# Swapping side chains on a minibinder for CNOT1

Target sequence: MHFPAFHVLICTCLFPTADLSQVWPEANQHFSKEIDDEANSYFQRIYNHPPHPTMSVDEVLEMLQRFKDSNIKREREVFNCMLRNLFEEYRFFPQYPDKELHITACLFGGIIEKGLVTYMALGLALRYVLEALRKPFTSKMYYFGIAALDRFKNRWVSLNSLLIYFKNV

Starting binder: RESLADEVMEEAEDDDVDDDEEIEGDDDSMDLVQEVFNRLFDEMEEEVEELEDDDEAEELRALFRALRRLLNRLVRRYRRARRRRRQ

The target was the TTP-binding domain of CCR4-NOT transcription complex subunit 1 (CNOT1). Its mostly helical site offered a hydrophobic surface running from Tyr119 and Met120, past Leu126 and Leu130, to Phe152 and Trp156, bordered by Arg127, Arg134 and Arg155. The 87-residue binder covered that surface with its second and third helices, while its first helix brought glutamates to the target's Arg127.

All structures and outcomes here were model predictions, and experiments might show something different. A script chose the swaps, always on the binder, and each variant was built on the running best and compared with it.

## Glutamate 22 to glutamine, glutamate 43 to leucine, leucine 51 to phenylalanine, leucine 70 to phenylalanine

When these swaps were modeled, the complex was strongly destabilized. Leu43, in helix 2, still touched the target's Trp156 but could not keep glutamate's salt bridge to Arg155. Gln22 reached the target's Phe137, Phe51 stayed on Tyr119, and Phe70 spread from Leu130 onto Glu131 and Arg134. Helix 1 also lost its salt bridges to the target's Arg127, so lost charge pairing may have outweighed the added packing.

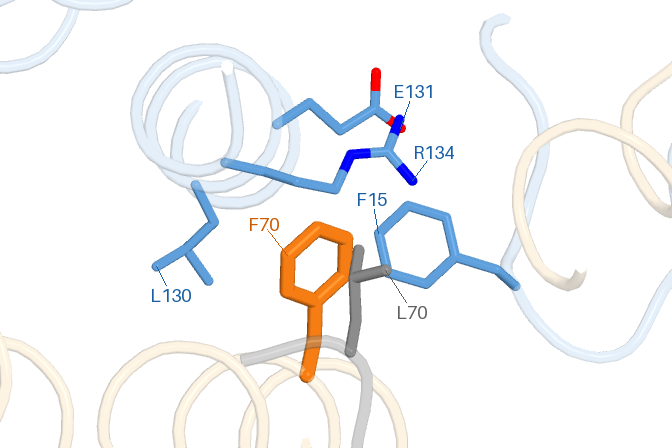
Leucine 70 to phenylalanine near the target's Leu130, Glu131 and Arg134, with the old side chain gray, the new one orange and target residues blue. Only one of the repeated predictions is pictured each time, with dashes for its possible hydrogen bonds; the text follows the consensus of the predictions, so the two can differ.

## Methionine 30 to asparagine, phenylalanine 37 to tyrosine, arginine 39 to glutamate, leucine 51 to arginine

Predicted binding favored the running best by a wide margin. The variant found no reliable position on the target. Phe37, in helix 2, had nestled among the target's Leu126, Val129, Leu130, Leu149 and Phe152, an awkward place for tyrosine's hydroxyl. However, the other swaps also disturbed packing positions, against the target's Tyr142, Trp156 and Tyr119, so the cause stayed open.

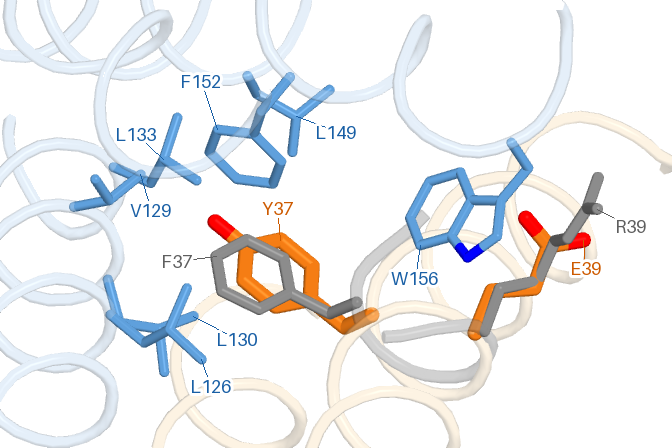
Phenylalanine 37 to tyrosine and arginine 39 to glutamate, overlaid on the earlier pose near the target's Leu126, Phe152 and Trp156.

## Aspartate 15 to methionine, isoleucine 23 to serine, arginine 39 to lysine, leucine 60 to serine

With these swaps, the binder was expected to bind about as well as before. Met15 lost a salt bridge to the target's Arg134, Lys39 stayed on Trp156, and position 23 remained free. Ser60, in helix 3, only grazed the target's Tyr119 and Met120, but the binder's Val48 and Phe64 moved onto Tyr119, perhaps compensating.

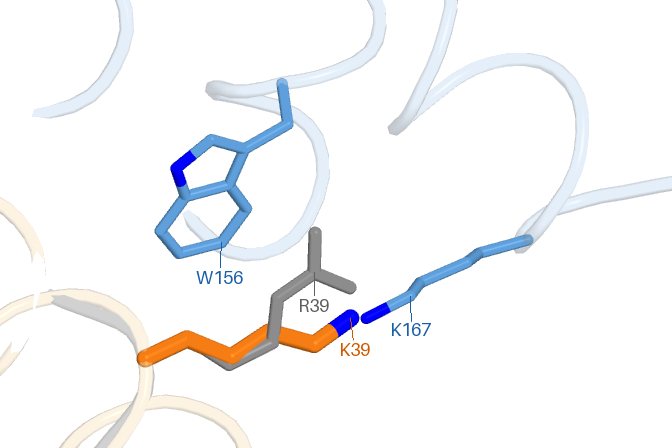
Arginine 39 to lysine beside the target's Trp156 and Lys167.

## Leucine 32 to phenylalanine, valine 36 to isoleucine

Modeling this helix 2 pair left the complex about as stable. Ile36 kept valine's contacts with the target's Leu149, Phe152 and Lys153, while the previously unengaged position 32 reached Leu149, Lys153 and Ile164. The extra hydrophobic contact brought no clear gain.

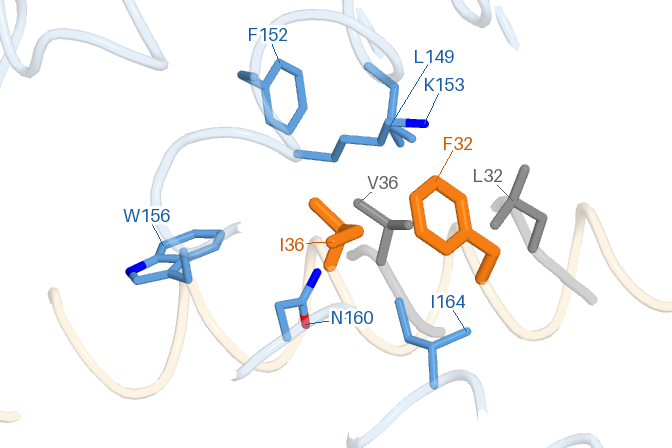
Valine 36 to isoleucine and leucine 32 to phenylalanine near the target's Leu149, Phe152, Lys153 and Ile164.

## Valine 8 to methionine, methionine 30 to leucine, valine 36 to arginine, glutamate 43 to methionine

In computed binding, the running best held a large advantage. The model could not place the variant with confidence. Arg36 put a long, charged chain where valine had fitted against the target's Leu149, Phe152 and positive Lys153, and Met43 removed the partner for Arg155. Either could have hurt, as could the milder swaps facing the target's Arg127 and Tyr142.

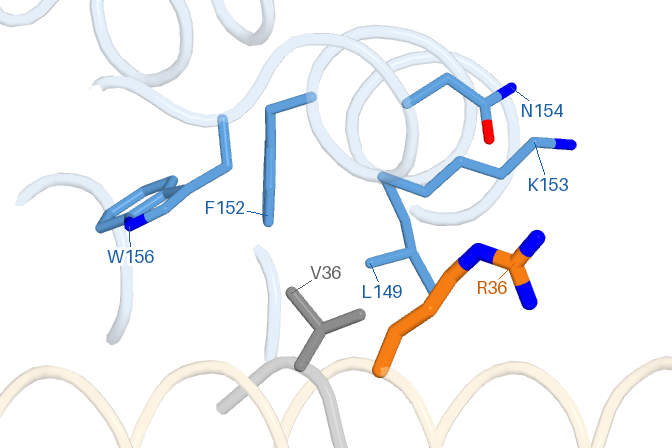
Valine 36 to arginine near the target's Leu149, Phe152 and Lys153.

## Arginine 39 to lysine, leucine 40 to isoleucine

With this pair, the binder was predicted to bind better, and it became the running best. Lys39 still lay on the target's Trp156. Ile40 kept Leu126 and Trp156 but exchanged Arg155 for Phe152, suggesting that its branched shape suited this aromatic corner. The binder's Leu32, Met44 and Leu67 also gained contacts. Lys39 had already appeared in a tie, which hinted at Ile40 without isolating it.

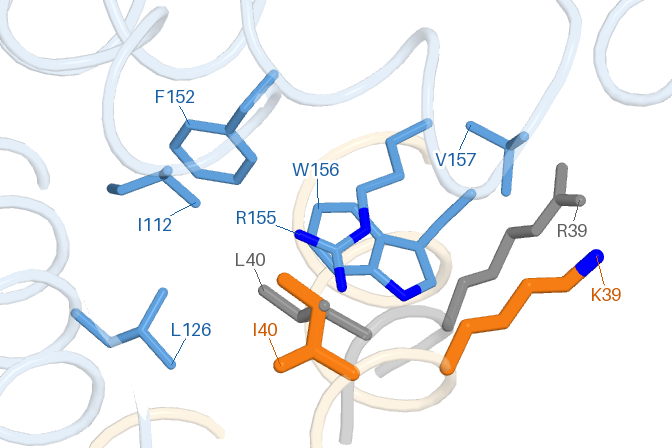
Leucine 40 to isoleucine and arginine 39 to lysine near the target's Leu126, Phe152 and Trp156.

## Aspartate 18 to glutamate, alanine 62 to arginine

The modeled complex was essentially unaffected. Neither loop position 18 nor position 62 in helix 3 steadily touched the target before or after, which probably explained the tolerance.

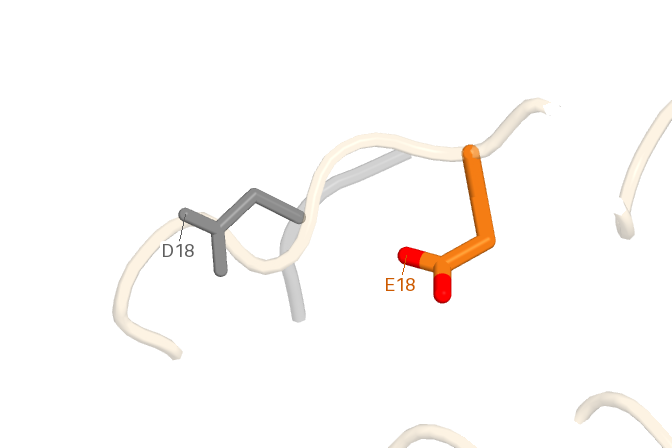
Aspartate 18 to glutamate, with the old binder overlaid on the new pose and no target residue close enough to draw.

## Glutamate 11 to aspartate, aspartate 31 to glutamate, phenylalanine 37 to isoleucine, arginine 77 to histidine

The binding prediction went heavily to the running best. No dependable pose emerged. Ile37 removed the ring from the target's hydrophobic patch around Leu126, Asp11 shortened the side chain that had paired with Arg127, and His77 replaced an arginine hydrogen-bonded to Arg134's backbone. Position 31 had been free. Losing the ring was a plausible cause, though one of several.

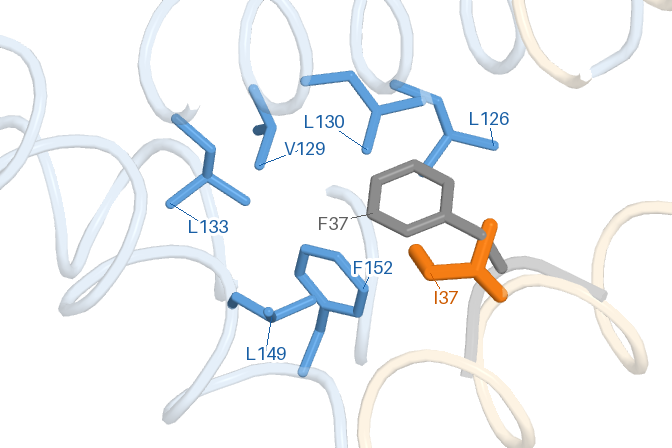
Phenylalanine 37 to isoleucine among the target's Leu126, Val129, Leu130, Leu149 and Phe152.

## Glutamate 2 to glutamine, arginine 77 to lysine

This binder was expected to hold the target about equally well. Position 2 brushed the target's Gln22 either way. Lys77, in helix 3, gave up the hydrogen bond to the backbone of the target's Arg134, so that bond appeared dispensable.

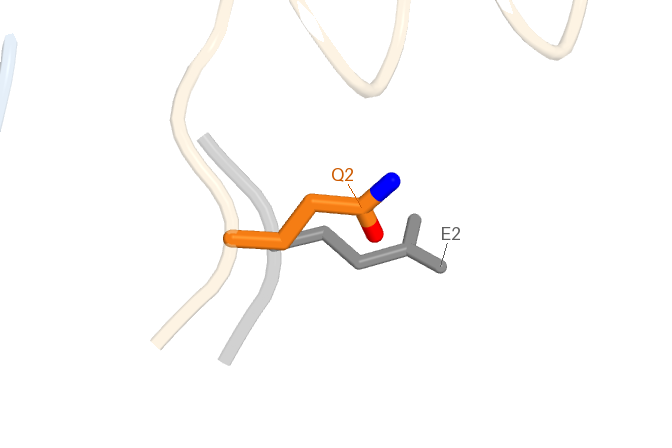
Glutamate 2 to glutamine, with no target residue near enough to show.

## Glutamate 7 to tyrosine, aspartate 31 to glutamate, valine 36 to phenylalanine, leucine 63 to tryptophan

Modeling these swaps sharply destabilized the complex. The variant had no trustworthy pose. Val36 had fitted against the target's Leu149 and Phe152, and Leu63 against Met120 and Gly123, so large rings may have crowded both spots. Tyr7 also removed the charge that had paired with the target's Arg127.

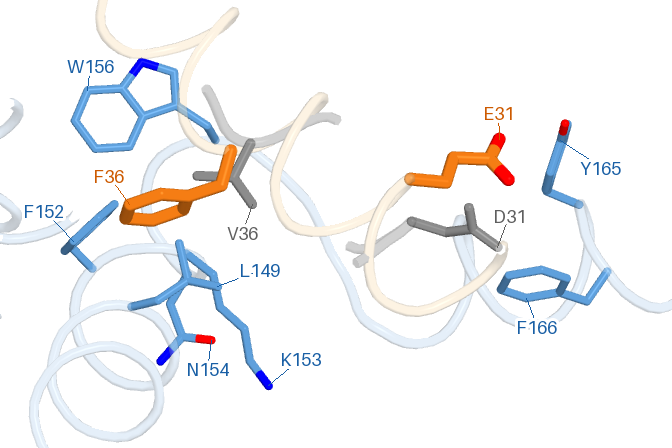
Valine 36 to phenylalanine and aspartate 31 to glutamate, overlaid on the earlier pose near the target's Leu149, Phe152 and Tyr165.

## Glutamate 2 to glutamine, glutamate 24 to serine, lysine 39 to alanine, glutamate 59 to aspartate

Predicted binding was a tie. Ala39 only skimmed the target's Trp156, although the binder's Glu43 now rested on that ring. Asp59 left the target's Met120, Ser24 lost a faint touch on Phe137, and Gln2 changed little. Long side chains at 39 and 59 seemed optional.

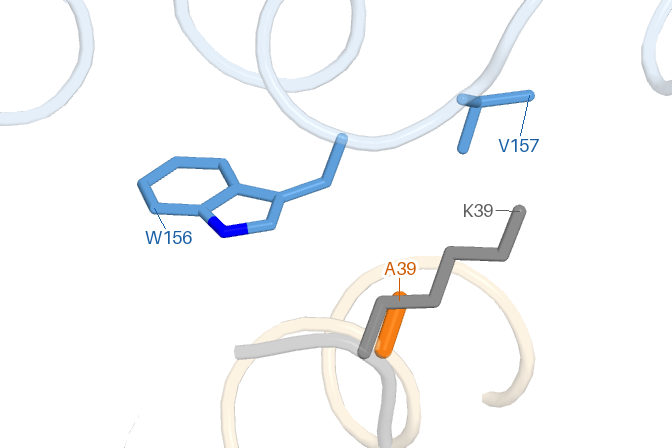
Lysine 39 to alanine beside the target's Trp156 and Val157.

## Glutamate 22 to arginine, glutamate 24 to arginine

With both charges reversed, the binder was expected to bind much the same. These loop positions grazed the target's Phe137 before and after, and Arg22 also brushed Arg134. The contacts were probably too slight for charge to matter.

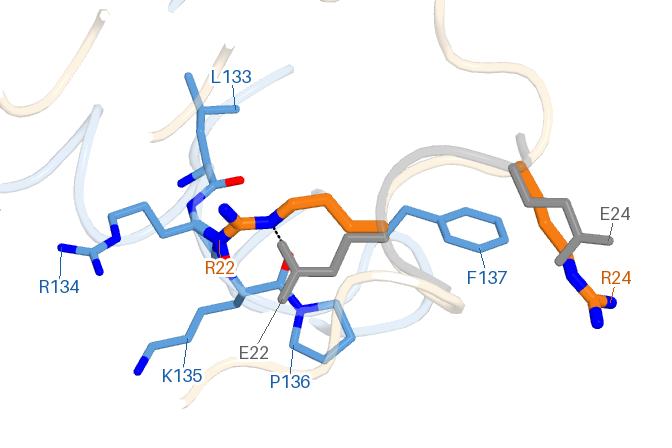
Glutamate 22 to arginine and glutamate 24 to arginine near the target's Arg134 and Phe137.

## Leucine 51 to alanine, glutamate 59 to threonine

In the model, this pair greatly destabilized the complex. Ala51, in the loop between helices 2 and 3, no longer reached the target's Tyr119, while Thr59 stayed on Met120. The binder's Glu11 also lost its salt bridge to the target's Arg127. Since position 59 had already lost its contact in a tie, uncovering Tyr119 was the likelier cause.

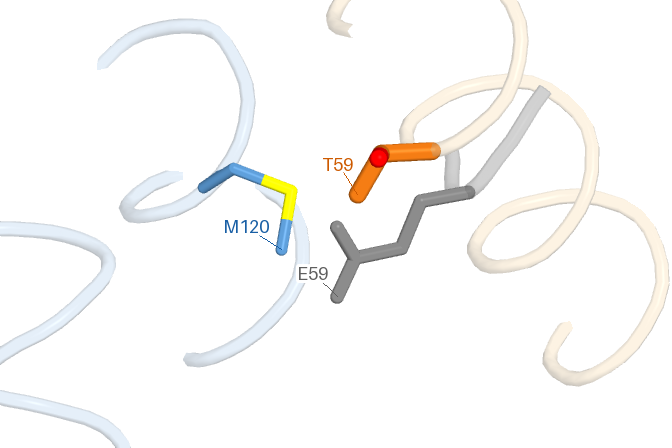
Glutamate 59 to threonine beside the target's Met120, with the old binder overlaid on the new pose.

## Serine 3 to methionine, aspartate 15 to glutamine

Computed binding came out about level. Met3 left the target's Gln22, and Gln15 lost both packing and a salt bridge with Arg134. The pose shifted, and the binder's Leu4 and Glu7 lost contacts with the target's Arg127. The contacts did not explain why this cost so little.

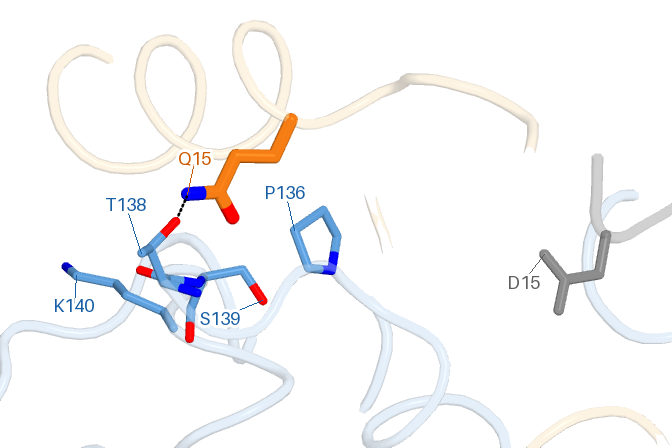
Aspartate 15 to glutamine near the target's Pro136, Thr138, Ser139 and Lys140, with the old binder overlaid on the new pose.

## Lysine 39 to asparagine, methionine 44 to glutamine, aspartate 54 to glutamate, leucine 60 to asparagine

This variant was predicted to bind better and became the running best, carrying Ile40 forward. Asn39 and Asn60 kept their predecessors' packing and added hydrogen bonds to the backbone of the target's Trp156 and Met120, respectively. Gln44 kept the target's Leu122 but left Tyr119, which the binder's Val48 now touched. Glu54 stayed free, and the binder's Glu35 gained a hydrogen bond to the backbone of the target's Ser158. Short amides can both pack and hydrogen-bond, which may have suited these edges, though no swap was isolated.

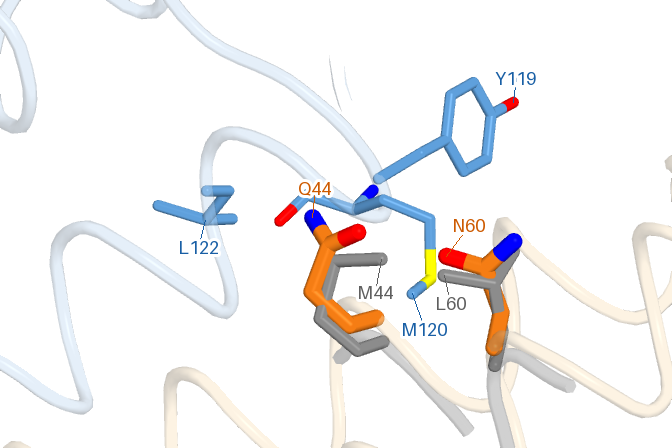
Leucine 60 to asparagine and methionine 44 to glutamine near the target's Tyr119, Met120 and Leu122.

## Glutamate 2 to leucine, glutamate 24 to arginine

When this pair was modeled, stability hardly changed. Leu2 brushed the target's Asp19 as well as Gln22, and Arg24 drifted off Phe137. Both positions again looked peripheral.

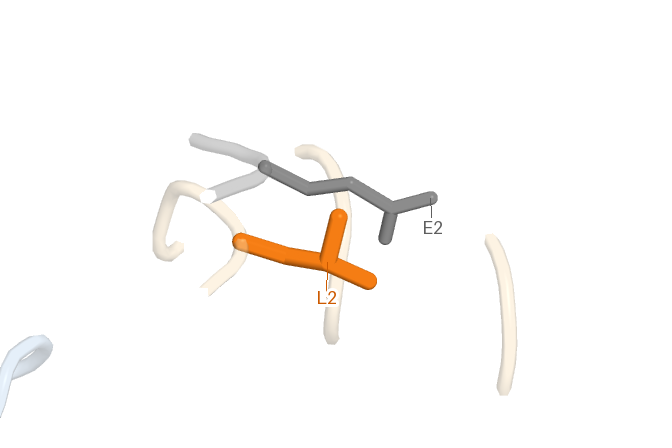
Glutamate 2 to leucine, with no target residue close enough to draw.

## Serine 3 to glutamate, glutamate 11 to serine, phenylalanine 37 to valine, leucine 71 to valine

On predicted binding, the running best was far ahead. Val37 lost the target's Leu126 and Val129 and scarcely reached Leu130, probably leaving a hollow in the interface. Ser11 lost the salt bridge to the target's Arg127, Glu3 left Gln22, and Val71 stayed on Leu130.

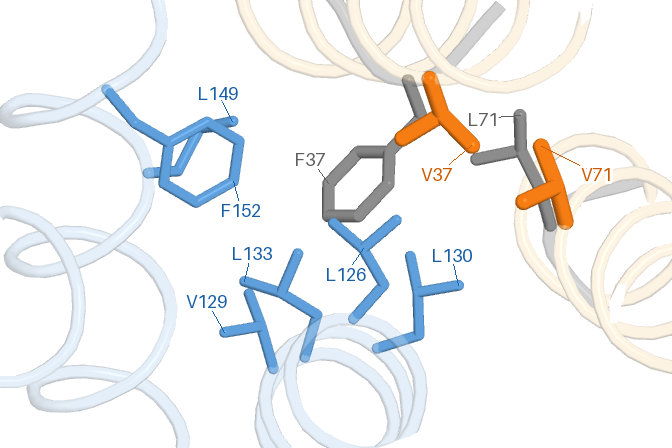
Phenylalanine 37 to valine and leucine 71 to valine near the target's Leu126, Val129 and Leu130.

## Isoleucine 40 to leucine, leucine 67 to glutamate

With these swaps, the binder was expected to bind worse. Leu40 touched the same target residues as isoleucine. Glu67, in helix 3, still lay on the target's Gly123 and Arg127 but formed no salt bridge, and the binder's Leu4 lost its contacts nearby. Burying an unpaired charge may have been costly, as may undoing Ile40.

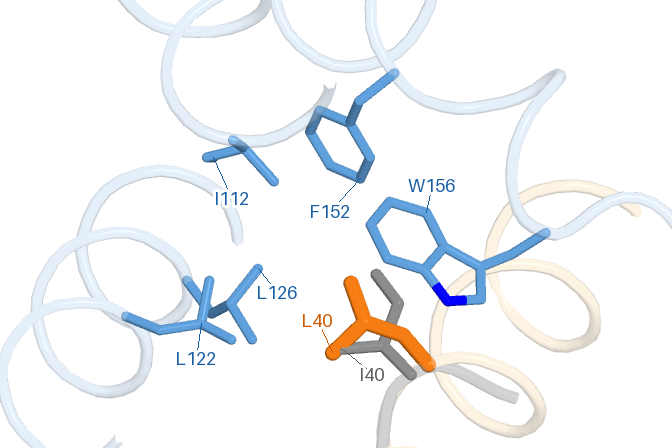
Isoleucine 40 to leucine near the target's Leu126, Phe152 and Trp156.

## What the target wants

The best design carried Asn39, Ile40, Gln44, Glu54 and Asn60. It was predicted to bind better than the start, with a confidently modeled interface.

Final binder: RESLADEVMEEAEDDDVDDDEEIEGDDDSMDLVQEVFNNIFDEQEEEVEELEDEDEAEENRALFRALRRLLNRLVRRYRRARRRRRQ

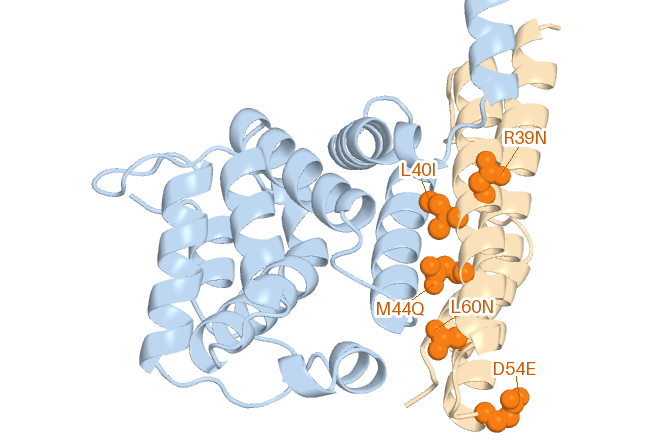
The final complex, with the target pale blue, the binder pale orange and side chains that differ from the start as orange spheres.

The predictions favored a closely fitted hydrophobic center: the binder's Phe37 on the target's Leu126, Val129 and Leu130, valine or isoleucine at 36 against Leu149 and Phe152, and Ile40 by Phe152 and Trp156. They also favored keeping the binder's Leu51 on the target's Tyr119, and Leu63 and Leu67 over Gly123.

At the edges, the best model used asparagines at binder positions 39 and 60 to hydrogen-bond to the target's backbone, with Glu43 pairing with the target's Arg155, and Glu7 and Glu11 with Arg127. Binder positions 2, 18, 24 and 62 tolerated change.

The predictions argued against replacing the binder's Phe37 or Glu43, shrinking Leu51, putting charge at 36 or 67, and forcing large rings into 36 or 63. Each warning came from combined swaps, so it applied more firmly to those combinations than to any single residue.